Side-chain replacements in a nanobody modelled against a VRR-NUC domain-containing protein

The surface covered by the binder spanned helices, strands and loops of a VRR-NUC domain-containing protein from Micromonosporaceae. It presented arginines and lysines alongside acidic residues and small nonpolar side chains. The binder was a nanobody (VHH) of 116 residues. Neither structures nor outcomes were measured: each effect on binding was a computational judgement drawn from a predicted model of the interface.

Target sequence: MTARRRPEDDFQRKVLDLCKLLHLHTAHFRPAMTAAGRWITPVSGDGKGWPDLTIVGPGGVLFRELKSATGSHRPEQRQWAVWLAEAGQDVAVWKPRDWESGRIAAELDAIRRPAARMAVSGA

Starting binder sequence: QVQLVESGGGLVRTGGSLRLSCAASGSVSSFDSQKWYRQAPGLQREWIATIGLGDRVTYASSVEGRFTGSRENEETVYLYLNNLEPEDTAVYYCEVDPVDSDDSYWGQGTQVTVSS

Predicted starting complex, target first:
Amino acid sequence: MTARRRPEDDFQRKVLDLCKLLHLHTAHFRPAMTAAGRWITPVSGDGKGWPDLTIVGPGGVLFRELKSATGSHRPEQRQWAVWLAEAGQDVAVWKPRDWESGRIAAELDAIRRPAARMAVSGA
Amino acid sequence: QVQLVESGGGLVRTGGSLRLSCAASGSVSSFDSQKWYRQAPGLQREWIATIGLGDRVTYASSVEGRFTGSRENEETVYLYLNNLEPEDTAVYYCEVDPVDSDDSYWGQGTQVTVSS
């Protein structure tokens, strides 16, 4: 039996479950505890601060930071958000109140369907 | 201390349009997002739009296609209300989420009244 360890695990689980229900593809980059008891995200390169969650659907790609009510914003997470936004990517922060308001569901629903816009040809 | 002021509300006929604005003042550094909510008489406050990083906007289904959000600058956002219906009658609120806090800041609201 696996017990929940932190309140944000419940928020994170709800988001991931909704992604599965909507048949969206997710890559979730979770912190891992080292043998020395330190939490790290096991990524290399400039990967420190990469968004927690990448979500792909027929209508697009979302990059999302999942923040609990007690979580803080790290400078490297902010830097990656700026880089991704400047590159034209859809990056944002999701908090538990965004689940309650329906914002998260709306943003996921927006990429669940193929974009209505057709490719422009023969301009 | 951040203060938010909504403006642009008023009385319009069904099918009319309004532009709401939300201006932040005080010590404004950066925010994760700016959001619009509304509260009709006797109902709970309803999220309707989020203006996020890169000026991307997401909408609740109740207003999608009729309302358009935009950012003028880091301190000011707009919400364009088109094809208004009596059901859109509400006090409209601006809310911001500071980057370094779980707190949120709200304005006083601006009344929108749509007559039949």

Residues were numbered sequentially along each chain, without an antibody scheme. In the starting model, the binder's CDR1 reached target Arg78, Val93, Asp98 and Arg103, while framework Trp47 lay across target Ser101, Gly102, Arg103 and Ala106. CDR2 ran from target Ala81 and Ala85 past Asp90 to Glu107, and CDR3 met the target's Ala69–His73 loop, Arg78 and Arg97. In each round, a script made replacements in the best design so far, termed the parent.

The first round introduced V99A in CDR3, which improved predicted affinity for the target. Binder Val99 had rested against target His73 and Arg78. Ala99 instead formed a backbone hydrogen bond to target Lys67, and binder Asp32 gained salt bridges with Lys67 and Arg78. Removing the branched side chain may have let the loops settle closer to these basic residues. This variant became the parent.

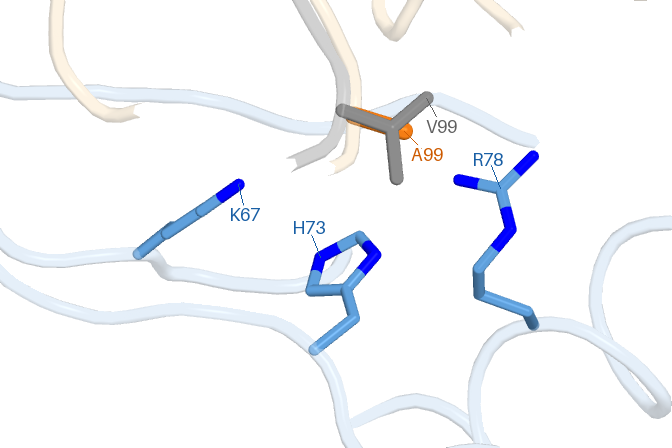
V99A is shown near target Lys67, His73 and Arg78, with the old side chain in gray, the new one in orange and target residues in blue. Throughout, dashed lines are the polar contacts of just the one model drawn; the text goes by what most predictions agree on, which may be fewer bonds.

For variant D32Q/L53W, computed affinity fell far below that of the parent, which was retained. In CDR1, neutral Gln32 held no stable contact where the aspartate had paired with target Lys67 and Arg78 and touched Val93. In CDR2, Trp53 lay against target Ala85, whereas the leucine had met Ala81. The binder moved, losing hydrogen bonds from its Ser30 to target Arg78 and its Thr58 to target Glu107. Either the lost charge or the added bulk could have been responsible.

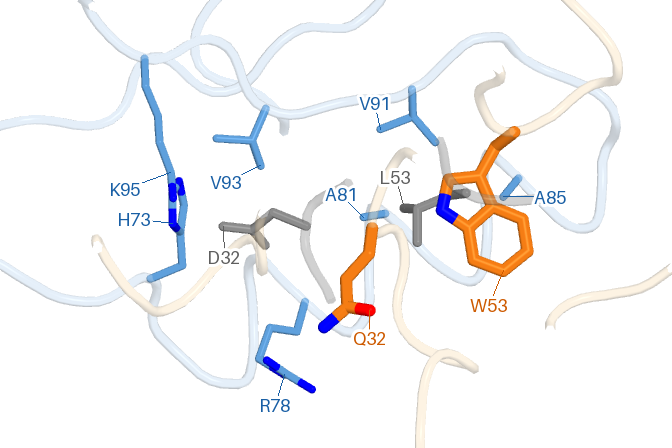
D32Q/L53W is shown with target residues including Arg78, Ala81, Ala85 and Val93.

Following K35Y/Y59L, the binder was expected to bind much less tightly, and the parent stood. Lys35 in CDR1 had formed a salt bridge with target Asp98, despite sitting near Arg97 and Arg103. Tyr35 hydrogen-bonded to Arg103 but could not replace that ionic pairing. Position 59 in CDR2 remained peripheral, grazing target Ala106 as tyrosine and Ala110 as leucine. The binder shifted, and its Ser30 and Asp32 lost their polar contacts. Position 35 seemed the likelier cause, though it was not isolated.

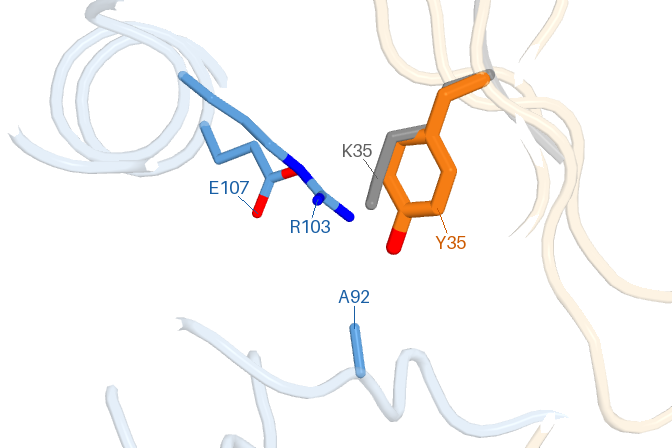
K35Y is shown near target Ala92, Arg103 and Glu107, with the old binder laid onto the new pose.

The fourth round evaluated S33G/S104D, which greatly hurt predicted binding and was discarded. Asp104 in CDR3 formed a salt bridge with target Arg97, which the serine had only brushed, while Gly33 in CDR1 lost a faint contact with target Arg103. The binder again moved, separating its Ser30 and Asp32 from their partners. Glycine may have loosened CDR1, or the new bridge may have drawn the binder out of place.

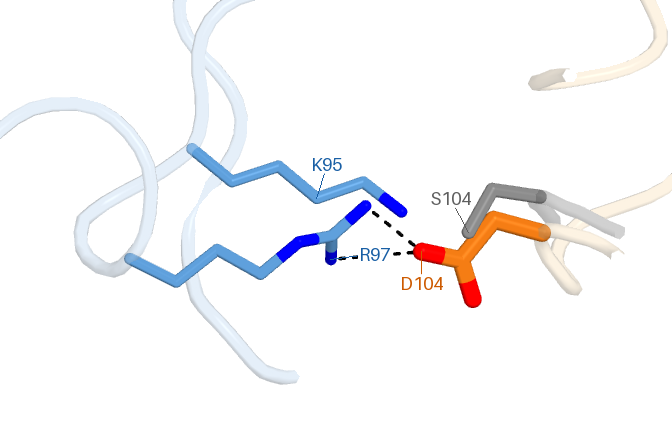
S104D is shown near target Lys95 and Arg97, with the old binder laid onto the new pose.

For this binder, S104G alone was essentially neutral in the prediction, so the parent was kept. Glycine, like serine, lay at the edge of target Arg97. Binder Ser30 lost its hydrogen bond to target Arg78, while binder Ser29 and Pro98 gained backbone hydrogen bonds to Arg78 and Lys95, respectively. The hydroxyl at position 104 appeared dispensable.

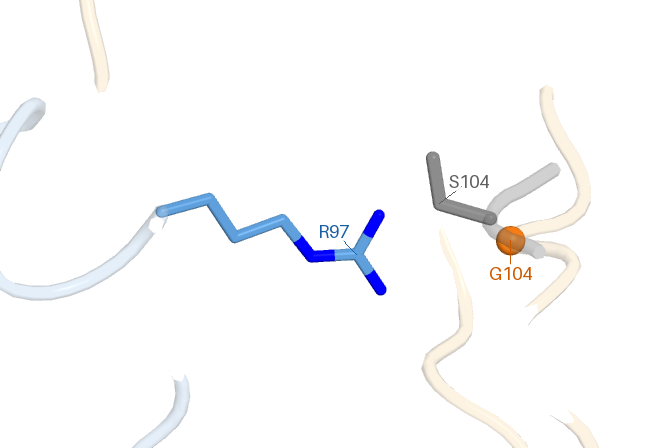
S104G is shown beside target Arg97.

Compared with the parent, the binder carrying T58V showed a large loss of predicted affinity and was set aside. Thr58 in CDR2 had sat against target Glu107 and hydrogen-bonded to it. Valine has nearly the same shape, but a methyl in place of the hydroxyl leaves it unable to donate that bond. The variant could not be placed reliably on the target, so its contacts were unknown, but this single replacement suggested that the hydroxyl was an important anchor.

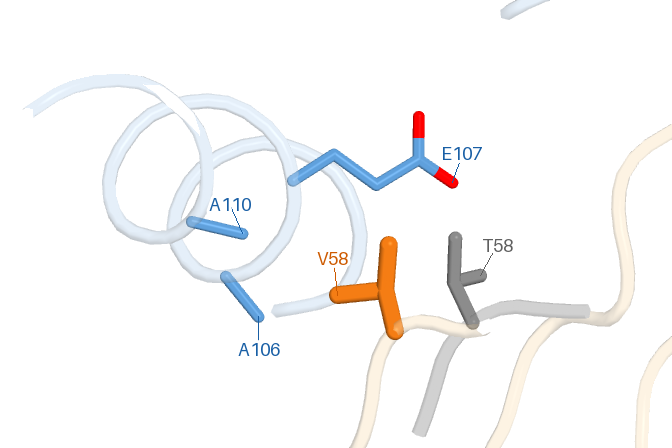
T58V is shown with target Ala106, Glu107 and Ala110.

In the seventh round, S101G in CDR3 left predicted affinity much as it was, and the parent remained. The binder's serine had skimmed target Lys67 and Lys95, and the glycine skimmed Gly71. Binder Asp32 lost its salt bridge with target Arg78 at no evident cost, implying that this pairing was not essential.

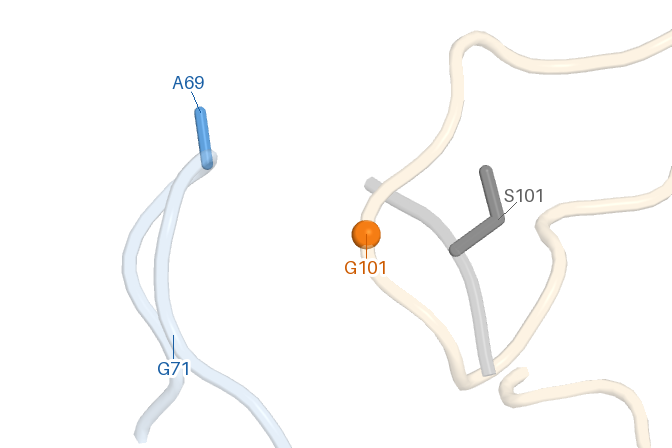
S101G is shown near target Ala69 and Gly71.

Variant S101F/S104N had far lower computed affinity than the parent and was dropped. Binder Phe101 found no lasting partner, although Asn104 made fuller contact with target Arg97 than serine had. Binder Asp32 gained a hydrogen bond to target His73, but the bonds from binder Ser30 to Arg78 and binder Ala99 to Lys67 disappeared. Since both positions had tolerated glycine, added bulk at one or both may have disturbed CDR3.

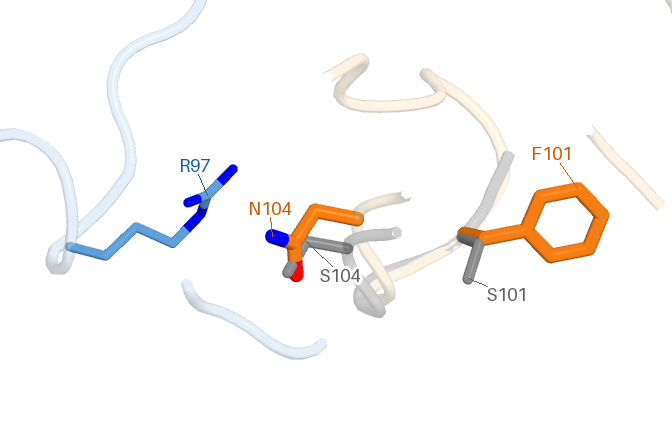
S101F/S104N is shown with target Arg97.

After F31L/S33E in CDR1, the binder was predicted to bind more tightly. Leu31 leaned against target Arg78, whereas phenylalanine had held no consistent contact, and Glu33 turned a glancing approach to target Arg103 into a salt bridge. Both suited arginine, which offers a nonpolar stem and a charged tip, though their contributions could not be separated. Binder Leu53 also reached target Ala85, binder Arg56 hydrogen-bonded to the backbone of target Gln89, and the backbone of binder Pro98 bonded to target Lys95. These gains apparently outweighed the loss of the Ser30 hydrogen bond and the Asp32 salt bridges on the binder. The variant became the parent.

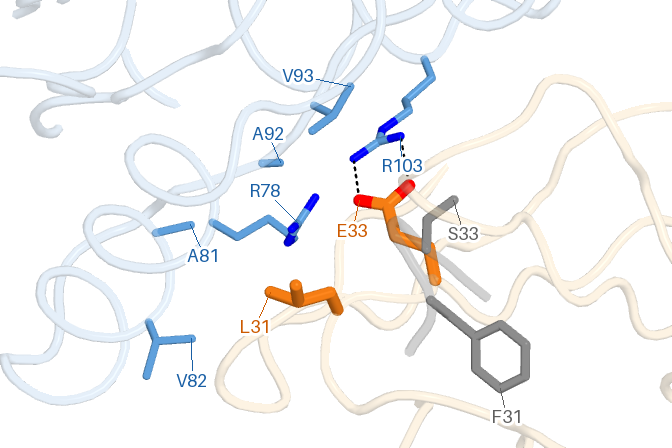
F31L/S33E is shown with target residues including Arg78, Ala81, Val93 and Arg103.

Evaluation of A99N indicated that it neither helped nor hurt predicted binding, and alanine was retained. In this parent, Ala99 only lightly met target Lys67, His73 and Lys95, and asparagine was similarly loose among Lys67, Arg78, Val93 and Lys95. Binder Asp102 gained a backbone hydrogen bond to target Arg97, while binder Arg56 lost its bond to Gln89. The amide seemed to find no firm partner.

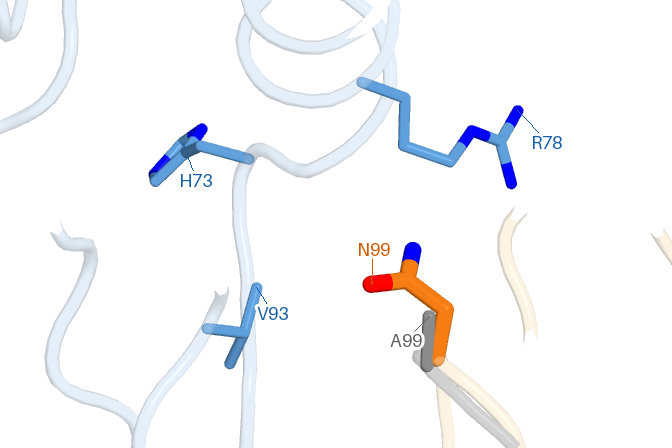
A99N is shown near target His73, Arg78 and Val93.

In the eleventh round, D97G/D102K in CDR3 hindered modelled binding and was not adopted. Gly97 gave up the aspartate's salt bridge with target Lys95, although it also removed a negative charge near target Asp98. Lys102, like the aspartate before it, made only marginal contact with target Ala69. Together the replacements made CDR3 more positive beside a basic surface, a plausible reason for the decline.

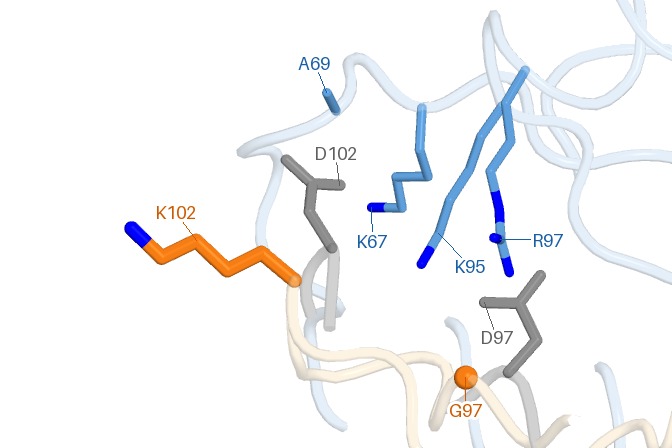
D97G/D102K is shown with target Lys67, Ala69, Lys95 and Arg97.

Relative to the parent, L53S/A99I showed a loss of predicted affinity and was rejected. Ser53 exchanged the leucine's nonpolar contact with target Ala81 and Ala85 for hydrogen bonds to the backbone of Gln89 and Val91, and Ile99 pressed against target Val93. The binder shifted: its Leu31 moved from target Arg78 to Val82 and Ala85, its Glu33 approached the like-charged target Glu107, and its Trp47 and Thr50 lost contact with target Ser101 and Arg103, respectively. The lost leucine or the return of a branched residue at position 99 could each have contributed.

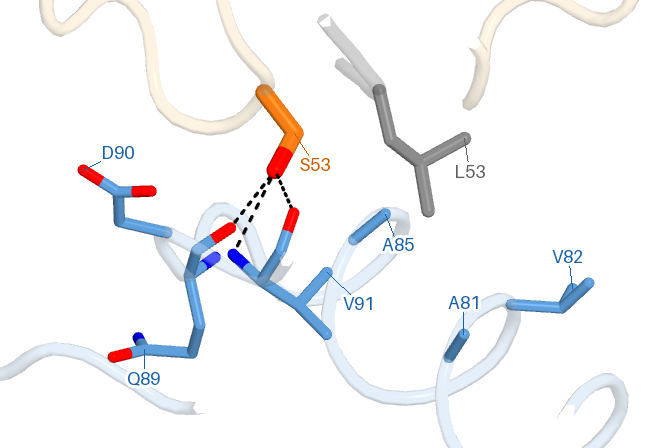
L53S is shown with target residues including Ala81, Ala85, Gln89 and Val91.

The replacement A99S left computed affinity about unchanged, so the parent continued. Binder Ser99 only brushed target His73. Alanine, asparagine and serine thus performed similarly, suggesting that this position gained more from avoiding nonpolar bulk than from any particular side-chain contact.

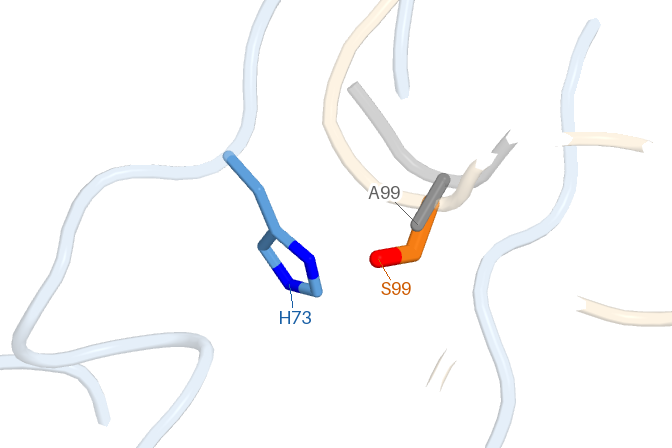
A99S is shown beside target His73.

With variant Q34W/T58S, predicted affinity increased over the parent. Ser58 preserved the threonine's hydrogen bond and close contact with target Glu107, consistent with the hydroxyl mattering more than the methyl. Neither glutamine nor tryptophan at CDR1 position 34 engaged the target stably. Binder Asp100 came to rest against target His73, while binder Arg56 lost its bond to Gln89. The contacts did not clearly explain the gain, and neither replacement could be credited alone. Both were carried into the new parent.

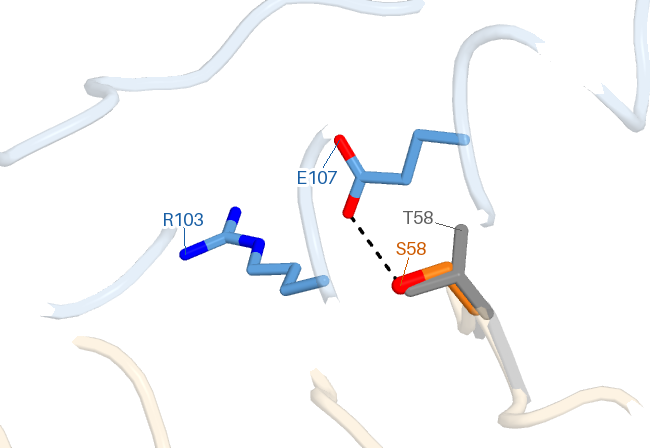
T58S is shown with target Arg103 and Glu107.

Following D100R in CDR3, the binder was expected to bind about as tightly as the parent, which was kept. Asp100 had hydrogen-bonded to the side chain and backbone of target His73 and formed a salt bridge with Arg78. Arg100 lost these bonds and lay against Arg78 despite their like charges. Arginines can stack, which may have compensated, but the aspartate's network evidently mattered less than its appearance suggested.

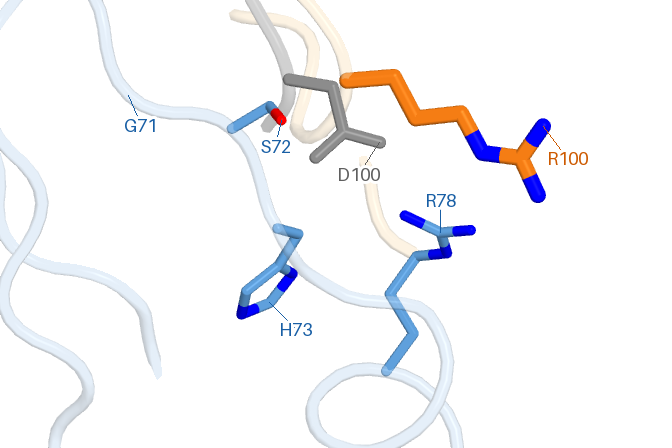
D100R is shown near target Gly71, Ser72, His73 and Arg78.

The sixteenth round evaluated T50H/D100H, which neither raised nor lowered predicted binding appreciably and was not retained. His50 in CDR2 kept the threonine's contact with target Arg103 and added a hydrogen bond, while His100 only grazed target His73. Binder Asp32 regained its bridge to target Arg78, and binder Glu33 reached target Ala92 and the Val93 backbone. Binder Leu31, Leu53 and Pro98 lost contacts with target Arg78, Ala85 and Lys95, respectively, so gains and losses may have cancelled.

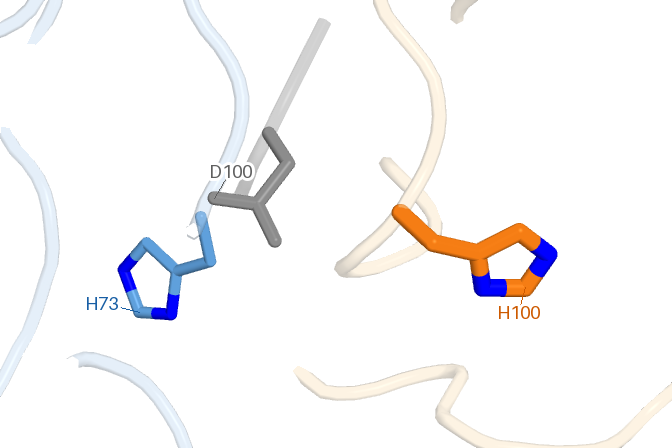
D100H is shown beside target His73, with the old binder laid onto the new pose.

The best design overall was that of the fourteenth round, carrying F31L/S33E/Q34W/T58S/V99A. Its interface was modelled with confidence, and its predicted binding was far better than that of the starting nanobody.

Final binder sequence: QVQLVESGGGLVRTGGSLRLSCAASGSVSSLDEWKWYRQAPGLQREWIATIGLGDRVSYASSVEGRFTGSRENEETVYLYLNNLEPEDTAVYYCEVDPADSDDSYWGQGTQVTVSS

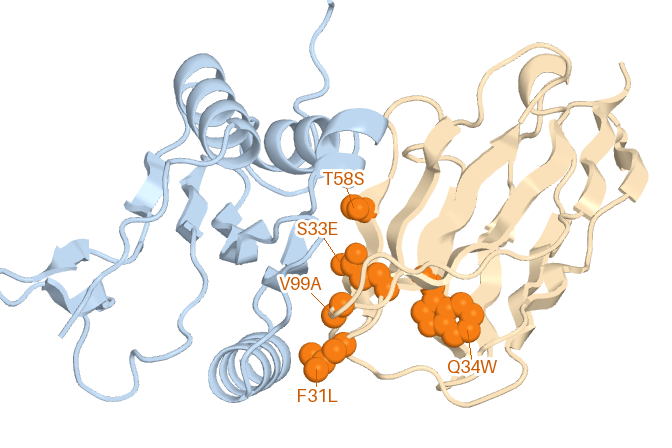
The whole final complex is shown with the target in pale blue, the binder in pale orange and side chains that differ from the start as orange spheres.

The predictions favored, most clearly, a small hydroxyl-bearing residue at binder position 58 facing target Glu107. They also favored Leu31 with Glu33 on the binder, against target Arg78 and Arg103, and a small or modest polar residue at position 99. The best model retained binder Lys35 opposite target Asp98, Leu53 on the helix bearing target Ala81 and Ala85, and Asp97 beside target Lys95 and Arg97. Replacing these was unfavorable, though only tested in pairs. Binder Trp47 over target Ser101–Ala106 and binder Arg56, bridging to target Asp90 and Glu107, also carried the interface but were never varied. Binder position 100 tolerated charge reversal, and positions 101 and 104 tolerated glycine. The predictions argued against a nonpolar residue at position 58 and, less certainly, against branched side chains at 99, enlarging 101 and 104 together, or stripping acidic residues from CDR3 positions 97 and 102. New salt bridges or hydrogen bonds were not enough where the binder shifted and lost its existing contacts.